Engineer: The target is a response regulator from Chitinophagaceae, possibly just one domain of it: MDEAGKYLNVCEPLNIDKALTNEQIVAAMNTTEKIFLIDDDQFYLFSMKRMIEINQLSKSIIEYKNGLEAITSLKNTLANSSTHDLPDVIFLDINMPIMNGWEFMEAYETMADGIPKSIKIYMVSSSIDENDRKKAKAYKSVTDYIIKPVSIAYLKELLS

The starting minibinder is: SQIKATLTKDDDGNPKVKYKAKKPDKVKNPKIMILILDKGNLVTVLIGFKYEKEDDGKLETVFLEFLFKKNDDGEYELISEKEFN

Here is the predicted structure of the unmutated complex.
Amino acid sequence: MDEAGKYLNVCEPLNIDKALTNEQIVAAMNTTEKIFLIDDDQFYLFSMKRMIEINQLSKSIIEYKNGLEAITSLKNTLANSSTHDLPDVIFLDINMPIMNGWEFMEAYETMADGIPKSIKIYMVSSSIDENDRKKAKAYKSVTDYIIKPVSIAYLKELLS
Amino acid sequence: SQIKATLTKDDDGNPKVKYKAKKPDKVKNPKIMILILDKGNLVTVLIGFKYEKEDDGKLETVFLEFLFKKNDDGEYELISEKEFN
Repeated sequence: MDEAGKYLNVCEPLNIDKALTNEQIVAAMNTTEKIFLIDDDQFYLFSMKRMIEINQLSKSIIEYKNGLEAITSLKNTLANSSTHDLPDVIFLDINMPIMNGWEFMEAYETMADGIPKSIKIYMVSSSIDENDRKKAKAYKSVTDYIIKPVSIAYLKELLS
Repeated sequence: SQIKATLTKDDDGNPKVKYKAKKPDKVKNPKIMILILDKGNLVTVLIGFKYEKEDDGKLETVFLEFLFKKNDDGEYELISEKEFN
């Protein structure tokens, strides 16, 4: 605010053809680097990806359509010592074919001690059942349980 | 595009999407999914359109993004449209 109470309603210019300031460079370096979206719902994946990209909340988003694809990828990454391929955040749906979110967490917990990085896991569901929330939060590796849909405001809170 | 979208206001002043979809010939089980991301003067509308081709039974999915901006009269104007595979 300049001149004691004058307020600018101009959005920060994100596409100015100029070099970034040091503060912008530091903020970009602290942005979540890699996100796994694990869900069989194609529209949910599309909408989450667009919300994250539009708000510049991550540099990389990898989608998996079931728990098996995701856990296999994580196991291969650890076997190859490719730590830069590990996610910072996982959004894990519960109801999926082949390997569901509970089965994913059972498998993940057997390997969690070997992961050389802190990974935040958010289990996501349409269910408001308190028993599901308690079950999810009983896993040591689960950060929180989220009821769909996930708002932009909450995504900013989680990923900033 | 396969889908035209306009943005109006409901009785409470919230964004409301009106759409028209061009159904392709020889398809079945069409489904529309919509999400509105309301940032006040900028509103993003995400639309998913899913259907089955009768020829080979393959499921086709089209995702679209519409960006609307509120003009000086308080009405929404479409400023961009993007299709995703």

Analyst: All structures and binding effects here are computed predictions, not measurements.

Engineer: How's binding affected by p.Leu37Phe with p.Phe63Tyr in the binder?

Analyst: Very negatively, the predictions say. In the starting design, the binder's loop residue Leu37 rests against target Met51 and Ile152, while its strand residue Phe63 sits against target Gln42, Phe43 and Phe46. The mutant has no reliable placement. Extra bulk or a hydroxyl in these greasy surroundings could be responsible.

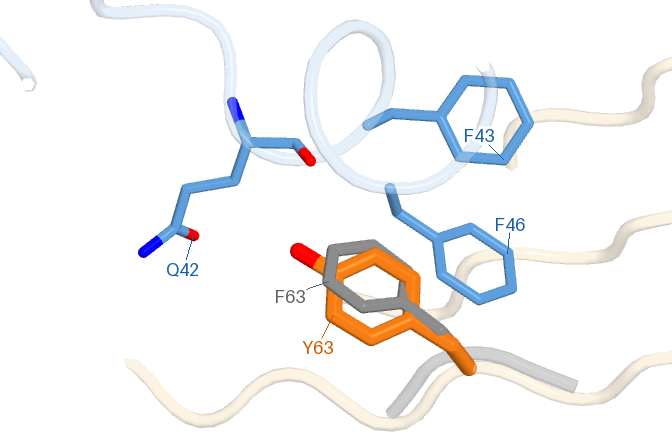
Binder p.Phe63Tyr is overlaid on the earlier pose by target Gln42, Phe43 and Phe46, with the old side chain gray, the new orange and the target's residues blue. These views use one predicted model apiece and draw its polar contacts as dashes; the discussion ignores those that don't recur across predictions.

Engineer: So if I introduce p.Met33Gln and p.Leu64Val, does binding go down?

Analyst: Yes, it's predicted to drop. Both are strand positions. Gln33 keeps methionine's contact with target Phe43, but the shorter Val64 loses leucine's faint touch on target Phe46. The binder shifts: its Leu35 gains target Ser47 and Met51, its Lys50 pairs with target Asp41, and its Phe84 leaves target Arg50. That mixed exchange doesn't single out either swap.

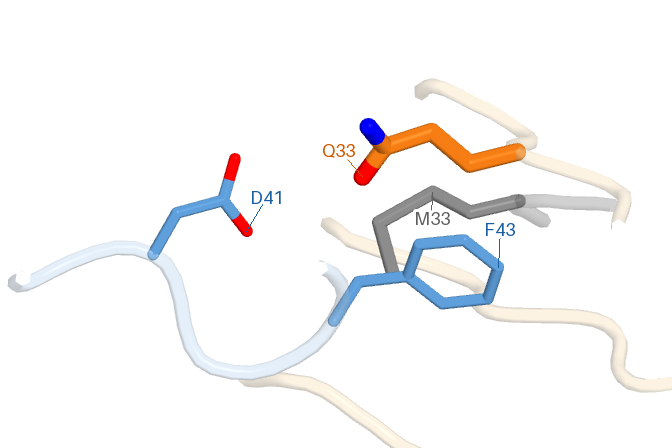
Binder p.Met33Gln is shown with target Asp41 and Phe43.

Engineer: Is binding impaired by p.Leu46Ala plus p.Gly48Asp?

Analyst: Yes, severely in the model. The binder's Leu46 lies against Phe43, Phe46, Ser47 and Arg50 on a target helix, and Gly48, on the same strand, grazes target Phe43. No credible complex emerges with the swaps. Alanine probably leaves a hollow, and aspartate puts charge beside an aromatic ring.

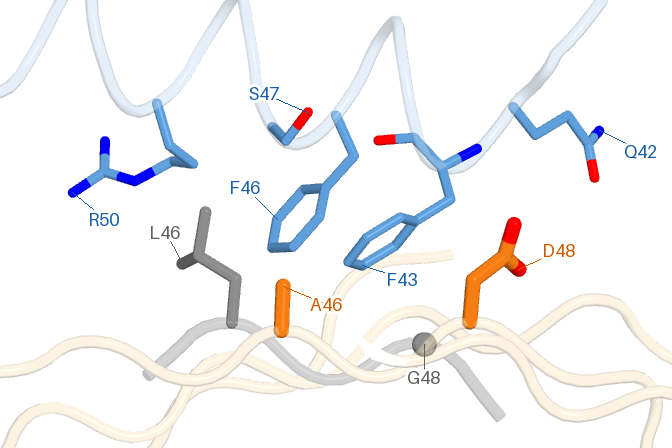
Binder p.Leu46Ala and p.Gly48Asp are overlaid on the earlier pose by target Gln42, Phe43, Phe46, Ser47 and Arg50.

Engineer: What do p.Leu37Phe and p.Lys50Leu do to binding?

Analyst: They weaken it, by prediction. Phe37 keeps target Met51 but trades Ile152 for Asn9 and Cys11. Binder strand position 50 has no lasting contact as either residue. In the shifted pose, binder Leu46 loses target Arg50, and binder Lys82 comes near that like charge. The ring may displace the binder, though its effect isn't isolated.

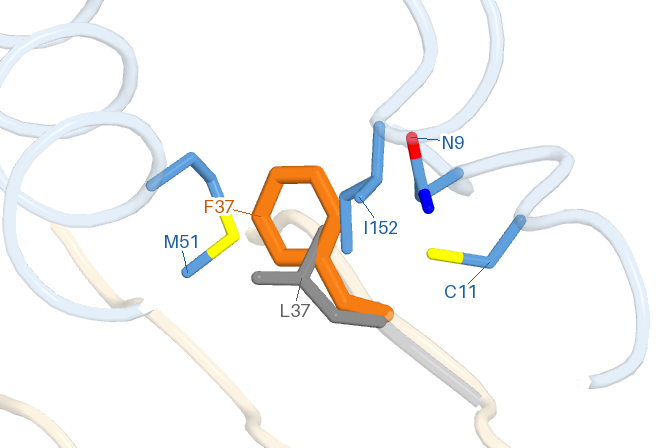
Binder p.Leu37Phe is shown with target Asn9, Cys11, Met51 and Ile152, the old binder overlaid on the new pose.

Engineer: If I introduce p.Gly48Glu and p.Leu64Gln, does binding fall?

Analyst: Yes, the expected fall is steep. Binder Gly48 and Leu64 only brush target Phe43 and Phe46, respectively, yet their replacement leaves the docking uncertain. Both mutants with an acid at 48 fare badly, so there may be little tolerance for size or charge there, but each carries another swap.

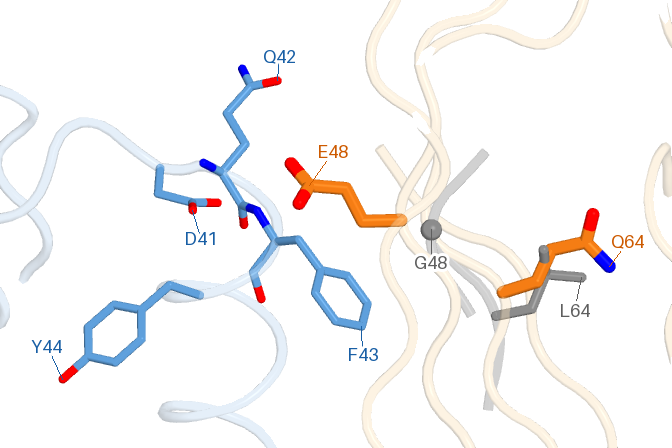
Binder p.Gly48Glu and p.Leu64Gln are overlaid on the earlier pose by target Asp41, Gln42, Phe43 and Tyr44.

Engineer: Do p.Glu65Tyr and p.Phe84Glu impair binding?

Analyst: Yes, heavily, as computed. On neighboring stretches of the interface, binder Glu65 forms a salt bridge with target Arg50, and binder Phe84 leans on target Phe46 and Arg50. The mutant still offers an acid and a ring, but finds no dependable pose. I infer that their placement matters.

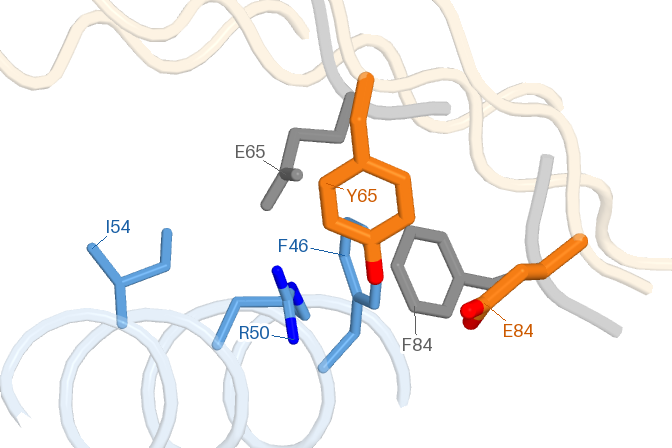
Binder p.Phe84Glu and p.Glu65Tyr are overlaid on the earlier pose by target Phe46, Arg50 and Ile54.

Engineer: How does binding respond to p.Leu35Asn with p.Glu65Asp?

Analyst: Very poorly, in the prediction. The binder's strand residue Leu35 normally meets target Phe43, and Glu65 reaches target Arg50; this mutant can't be placed with confidence. Asparagine is a polar substitute for leucine's hydrocarbon surface, while aspartate keeps the charge but may be too short for the bridge.

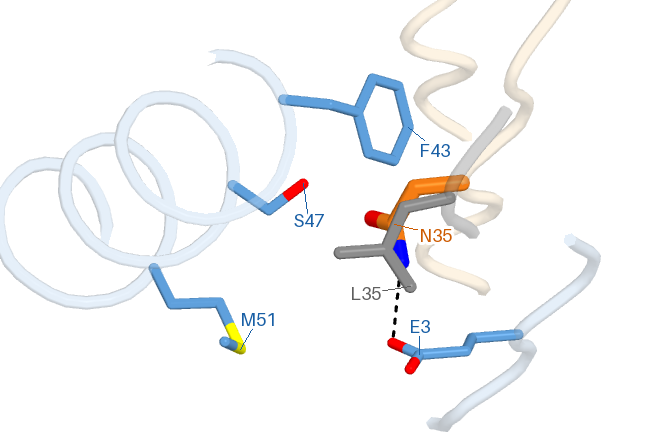
Binder p.Leu35Asn is shown with target Glu3, Phe43, Ser47 and Met51.

Engineer: So with p.Met33Tyr and p.Phe84Gly, does binding go down?

Analyst: Yes, predicted binding drops sharply, and no trustworthy pose remains. Tyrosine puts a rigid ring where the binder's flexible Met33 meets target Phe43. Glycine removes the ring covering target Phe46 and Arg50, and may loosen the binder's last strand. Either could account for it.

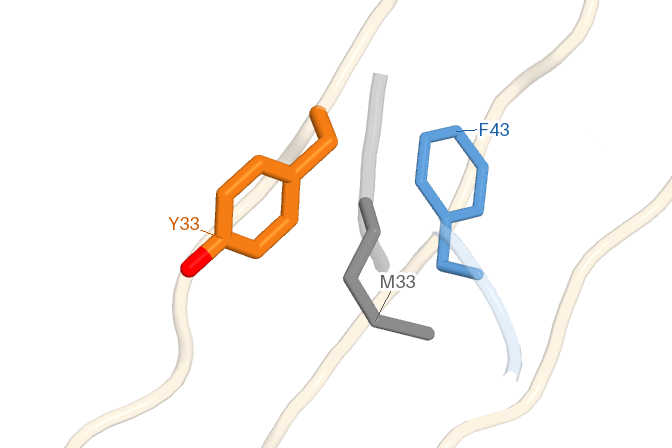
Binder p.Met33Tyr is shown with target Phe43.

Engineer: Is binding impaired by p.Leu46Ala together with p.Phe63Tyr?

Analyst: Yes, the modelled loss is large, with no convincing arrangement of the chains. Binder Leu46 and Phe63 both contact target Phe43 and Phe46, so shrinking one and adding a hydroxyl to the other plausibly spoils a shared hydrophobic core. Each swap also appears in an earlier poor mutant, though never alone.

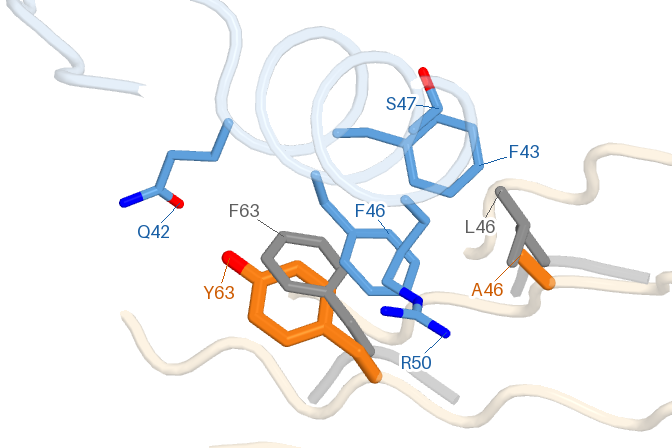
Binder p.Phe63Tyr and p.Leu46Ala are overlaid on the earlier pose by target Gln42, Phe43, Phe46, Ser47 and Arg50.

Engineer: How's binding affected by p.Met33Gln with p.Ile47Met?

Analyst: Very positively, by prediction, so both swaps carry forward in the best design so far. Gln33 still lies against target Phe43, and strand residue Met47, like isoleucine, just skims target Phe43 and Phe46. As the pose moves, binder Leu35 gains target Met51, and binder Lys39 escapes the like charge of target Lys156, although binder Thr61 loses its hydrogen bond to target Gln42. Better packing and less repulsion may explain the gain. Gln33 also appears in a weaker mutant, so its partner swap seems to matter.

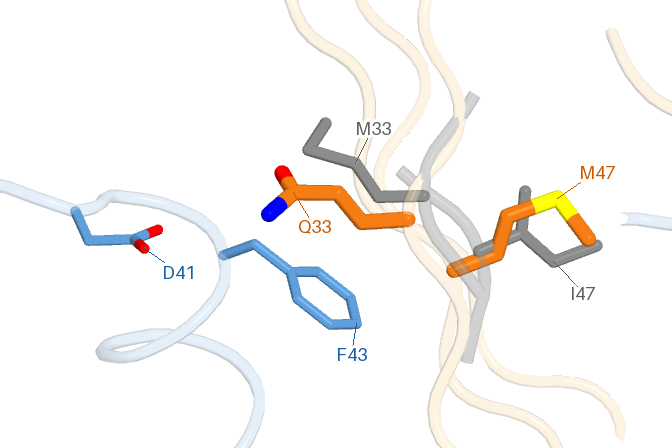
Binder p.Met33Gln and p.Ile47Met are shown with target Asp41 and Phe43, the old binder overlaid on the new pose.

Engineer: If I add p.Leu35Tyr and p.Glu65Pro to that, does binding go down?

Analyst: Yes, far down in the model, and the pose becomes unreliable. Binder Leu35 now nestles among target Val10, Phe43 and Met51, where tyrosine may be too bulky. Proline at 65 removes the charge that pairs with target Arg50, and a backbone hydrogen-bond donor useful in a strand.

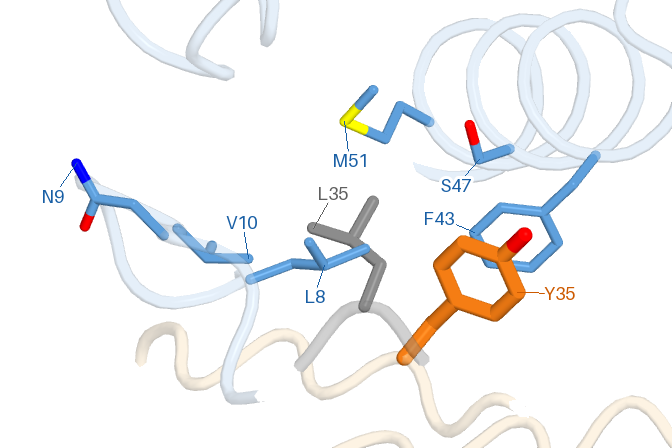
Binder p.Leu35Tyr is overlaid on the earlier pose by target Leu8, Asn9, Val10, Phe43, Ser47 and Met51.

Engineer: Do p.Lys16Gln and p.Tyr19Gly impair binding?

Analyst: Yes, it's computed to weaken. From the binder's second strand, Lys16 grazes target Glu3 and Tyr19 rests on target Ala4. Neither replacement keeps a stable contact, and the pose moves so binder Lys39 again nears target Lys156. Lost edge contacts, renewed repulsion or a floppier strand might contribute.

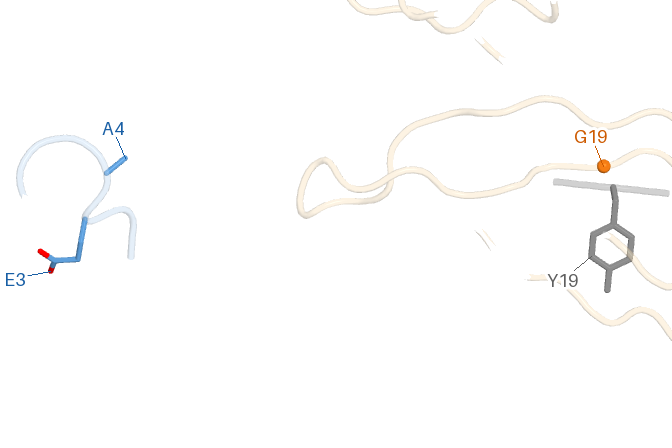
Binder p.Tyr19Gly is shown with target Glu3 and Ala4.

Engineer: What happens to binding with p.Leu42Ile and p.Phe84Met?

Analyst: It suffers greatly, according to the prediction. Binder strand position 42 has no persistent target contact before or after, and Met84 still touches target Phe46 and Arg50. The pose shifts, but the contacts don't explain so large a loss. Perhaps a flat ring suits those target side chains better than a flexible chain.

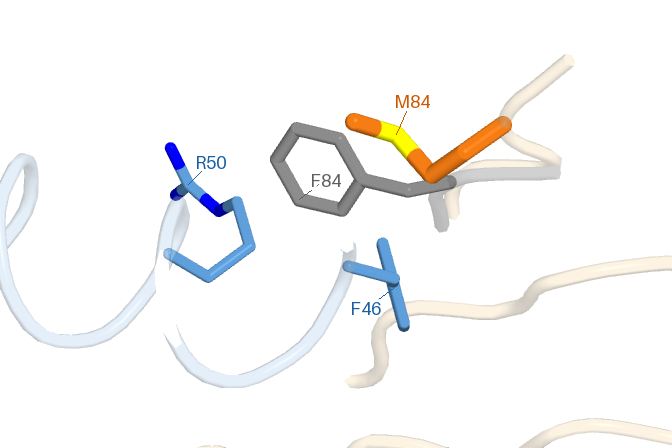
Binder p.Phe84Met is shown with target Phe46 and Arg50.

Engineer: So if I introduce p.Ile36Pro and p.Phe84Tyr, does binding go down?

Analyst: No, it's predicted to go up, and both swaps join the best design so far. Tyr84 keeps the ring against target Phe46 and Arg50 and adds a hydrogen bond to Arg50. Strand position 36 exchanges a faint contact with target Val10 for one with Ile152. In the new pose, binder Lys31 forms a salt bridge with target Asp41 and meets Phe43, and binder Gln33 hydrogen-bonds to target Ser47. Binder Leu35 gives up target Phe43, and binder Leu37 gives up Met51. The polar gains seem to outweigh those losses, with credit unresolved between the swaps.

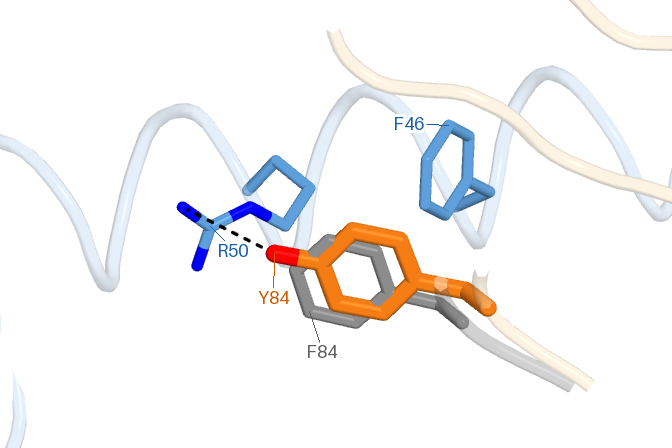
Binder p.Phe84Tyr is shown with target Phe46 and Arg50.

Engineer: Is binding impaired by p.Val27Ser with p.Pro36Ile?

Analyst: Yes, expected binding declines. Binder loop position 27 has no regular contact either way, and restoring Ile36 loses the light touch on target Ile152. Binder Leu35 and Leu37 regain their old partners and binder Lys39 hydrogen-bonds to target Asn55, but the recent gains at binder Lys31 and Gln33 vanish. Proline may therefore support that pose, though Ser27 clouds the inference.

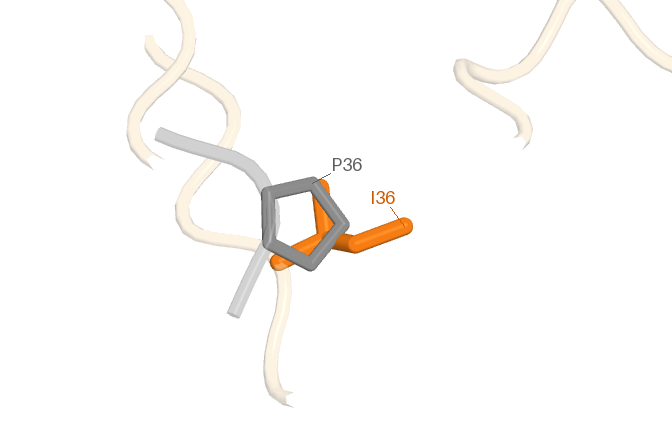
Binder p.Pro36Ile is shown, with no target residue close enough to draw.

Engineer: How's binding affected by p.Thr44Lys and p.Phe63Val?

Analyst: Very negatively in the model, with no well-defined complex. Lysine brings a long, charged chain to where binder strand residue Thr44 brushes target Ile54. Valine probably can't fill the space binder Phe63 occupies against target Gln42, Phe43 and Phe46. Neither swap is kept.

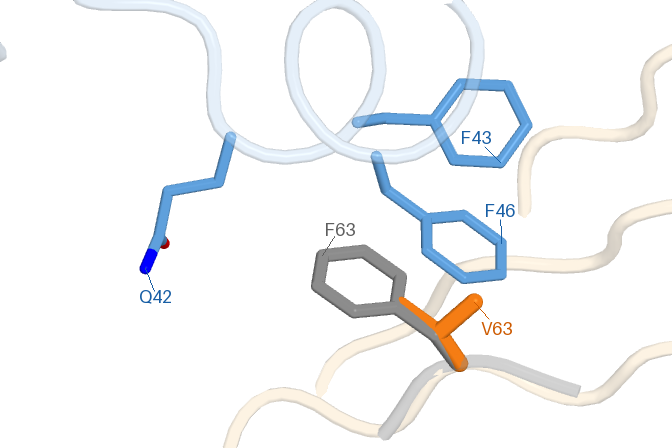
Binder p.Phe63Val is overlaid on the earlier pose by target Gln42, Phe43 and Phe46.

Engineer: Which design comes out best overall?

Analyst: The one carrying p.Met33Gln, p.Ile36Pro, p.Ile47Met and p.Phe84Tyr. Its predicted binding is far better than the start's, with a confidently modelled interface. Its sequence is: SQIKATLTKDDDGNPKVKYKAKKPDKVKNPKIQILPLDKGNLVTVLMGFKYEKEDDGKLETVFLEFLFKKNDDGEYELISEKEYN

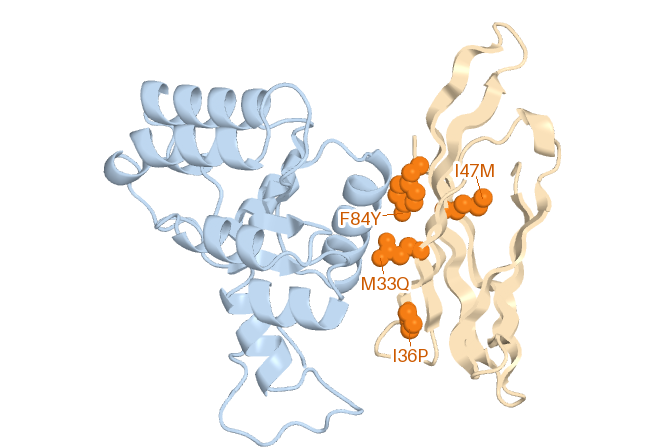
The whole final complex shows the target in pale blue and the binder in pale orange, with side chains that differ from the start as orange spheres.

Engineer: What does this target want from a binder?

Analyst: The predictions favor hydrophobic cover for target Phe43 and Phe46, supplied by binder Leu46 and Phe63. Target Arg50 suits a long acid, binder Glu65, alongside an aromatic ring at 84, with tyrosine adding a hydrogen bond. Leucines at binder 35 and 37 cover target Met51, Ile152 and Ile54.

Around that core, the favored design has polar pairs: binder Lys31 with target Asp41, binder Gln33 with target Ser47, binder Lys50 with target Gln42, and binder Asp38 with target Lys156. Binder Met47 and Pro36 accompany the gains despite little direct contact.

The predictions argue against shrinking binder Leu46, replacing Phe63 or Glu65, losing the ring at 84, putting an acid at 48, or using polar or bulkier residues at 35 and a ring at 37. A positive charge near target Lys156 also looks unhelpful. Since every mutant pairs two swaps, each single-position preference remains an inference.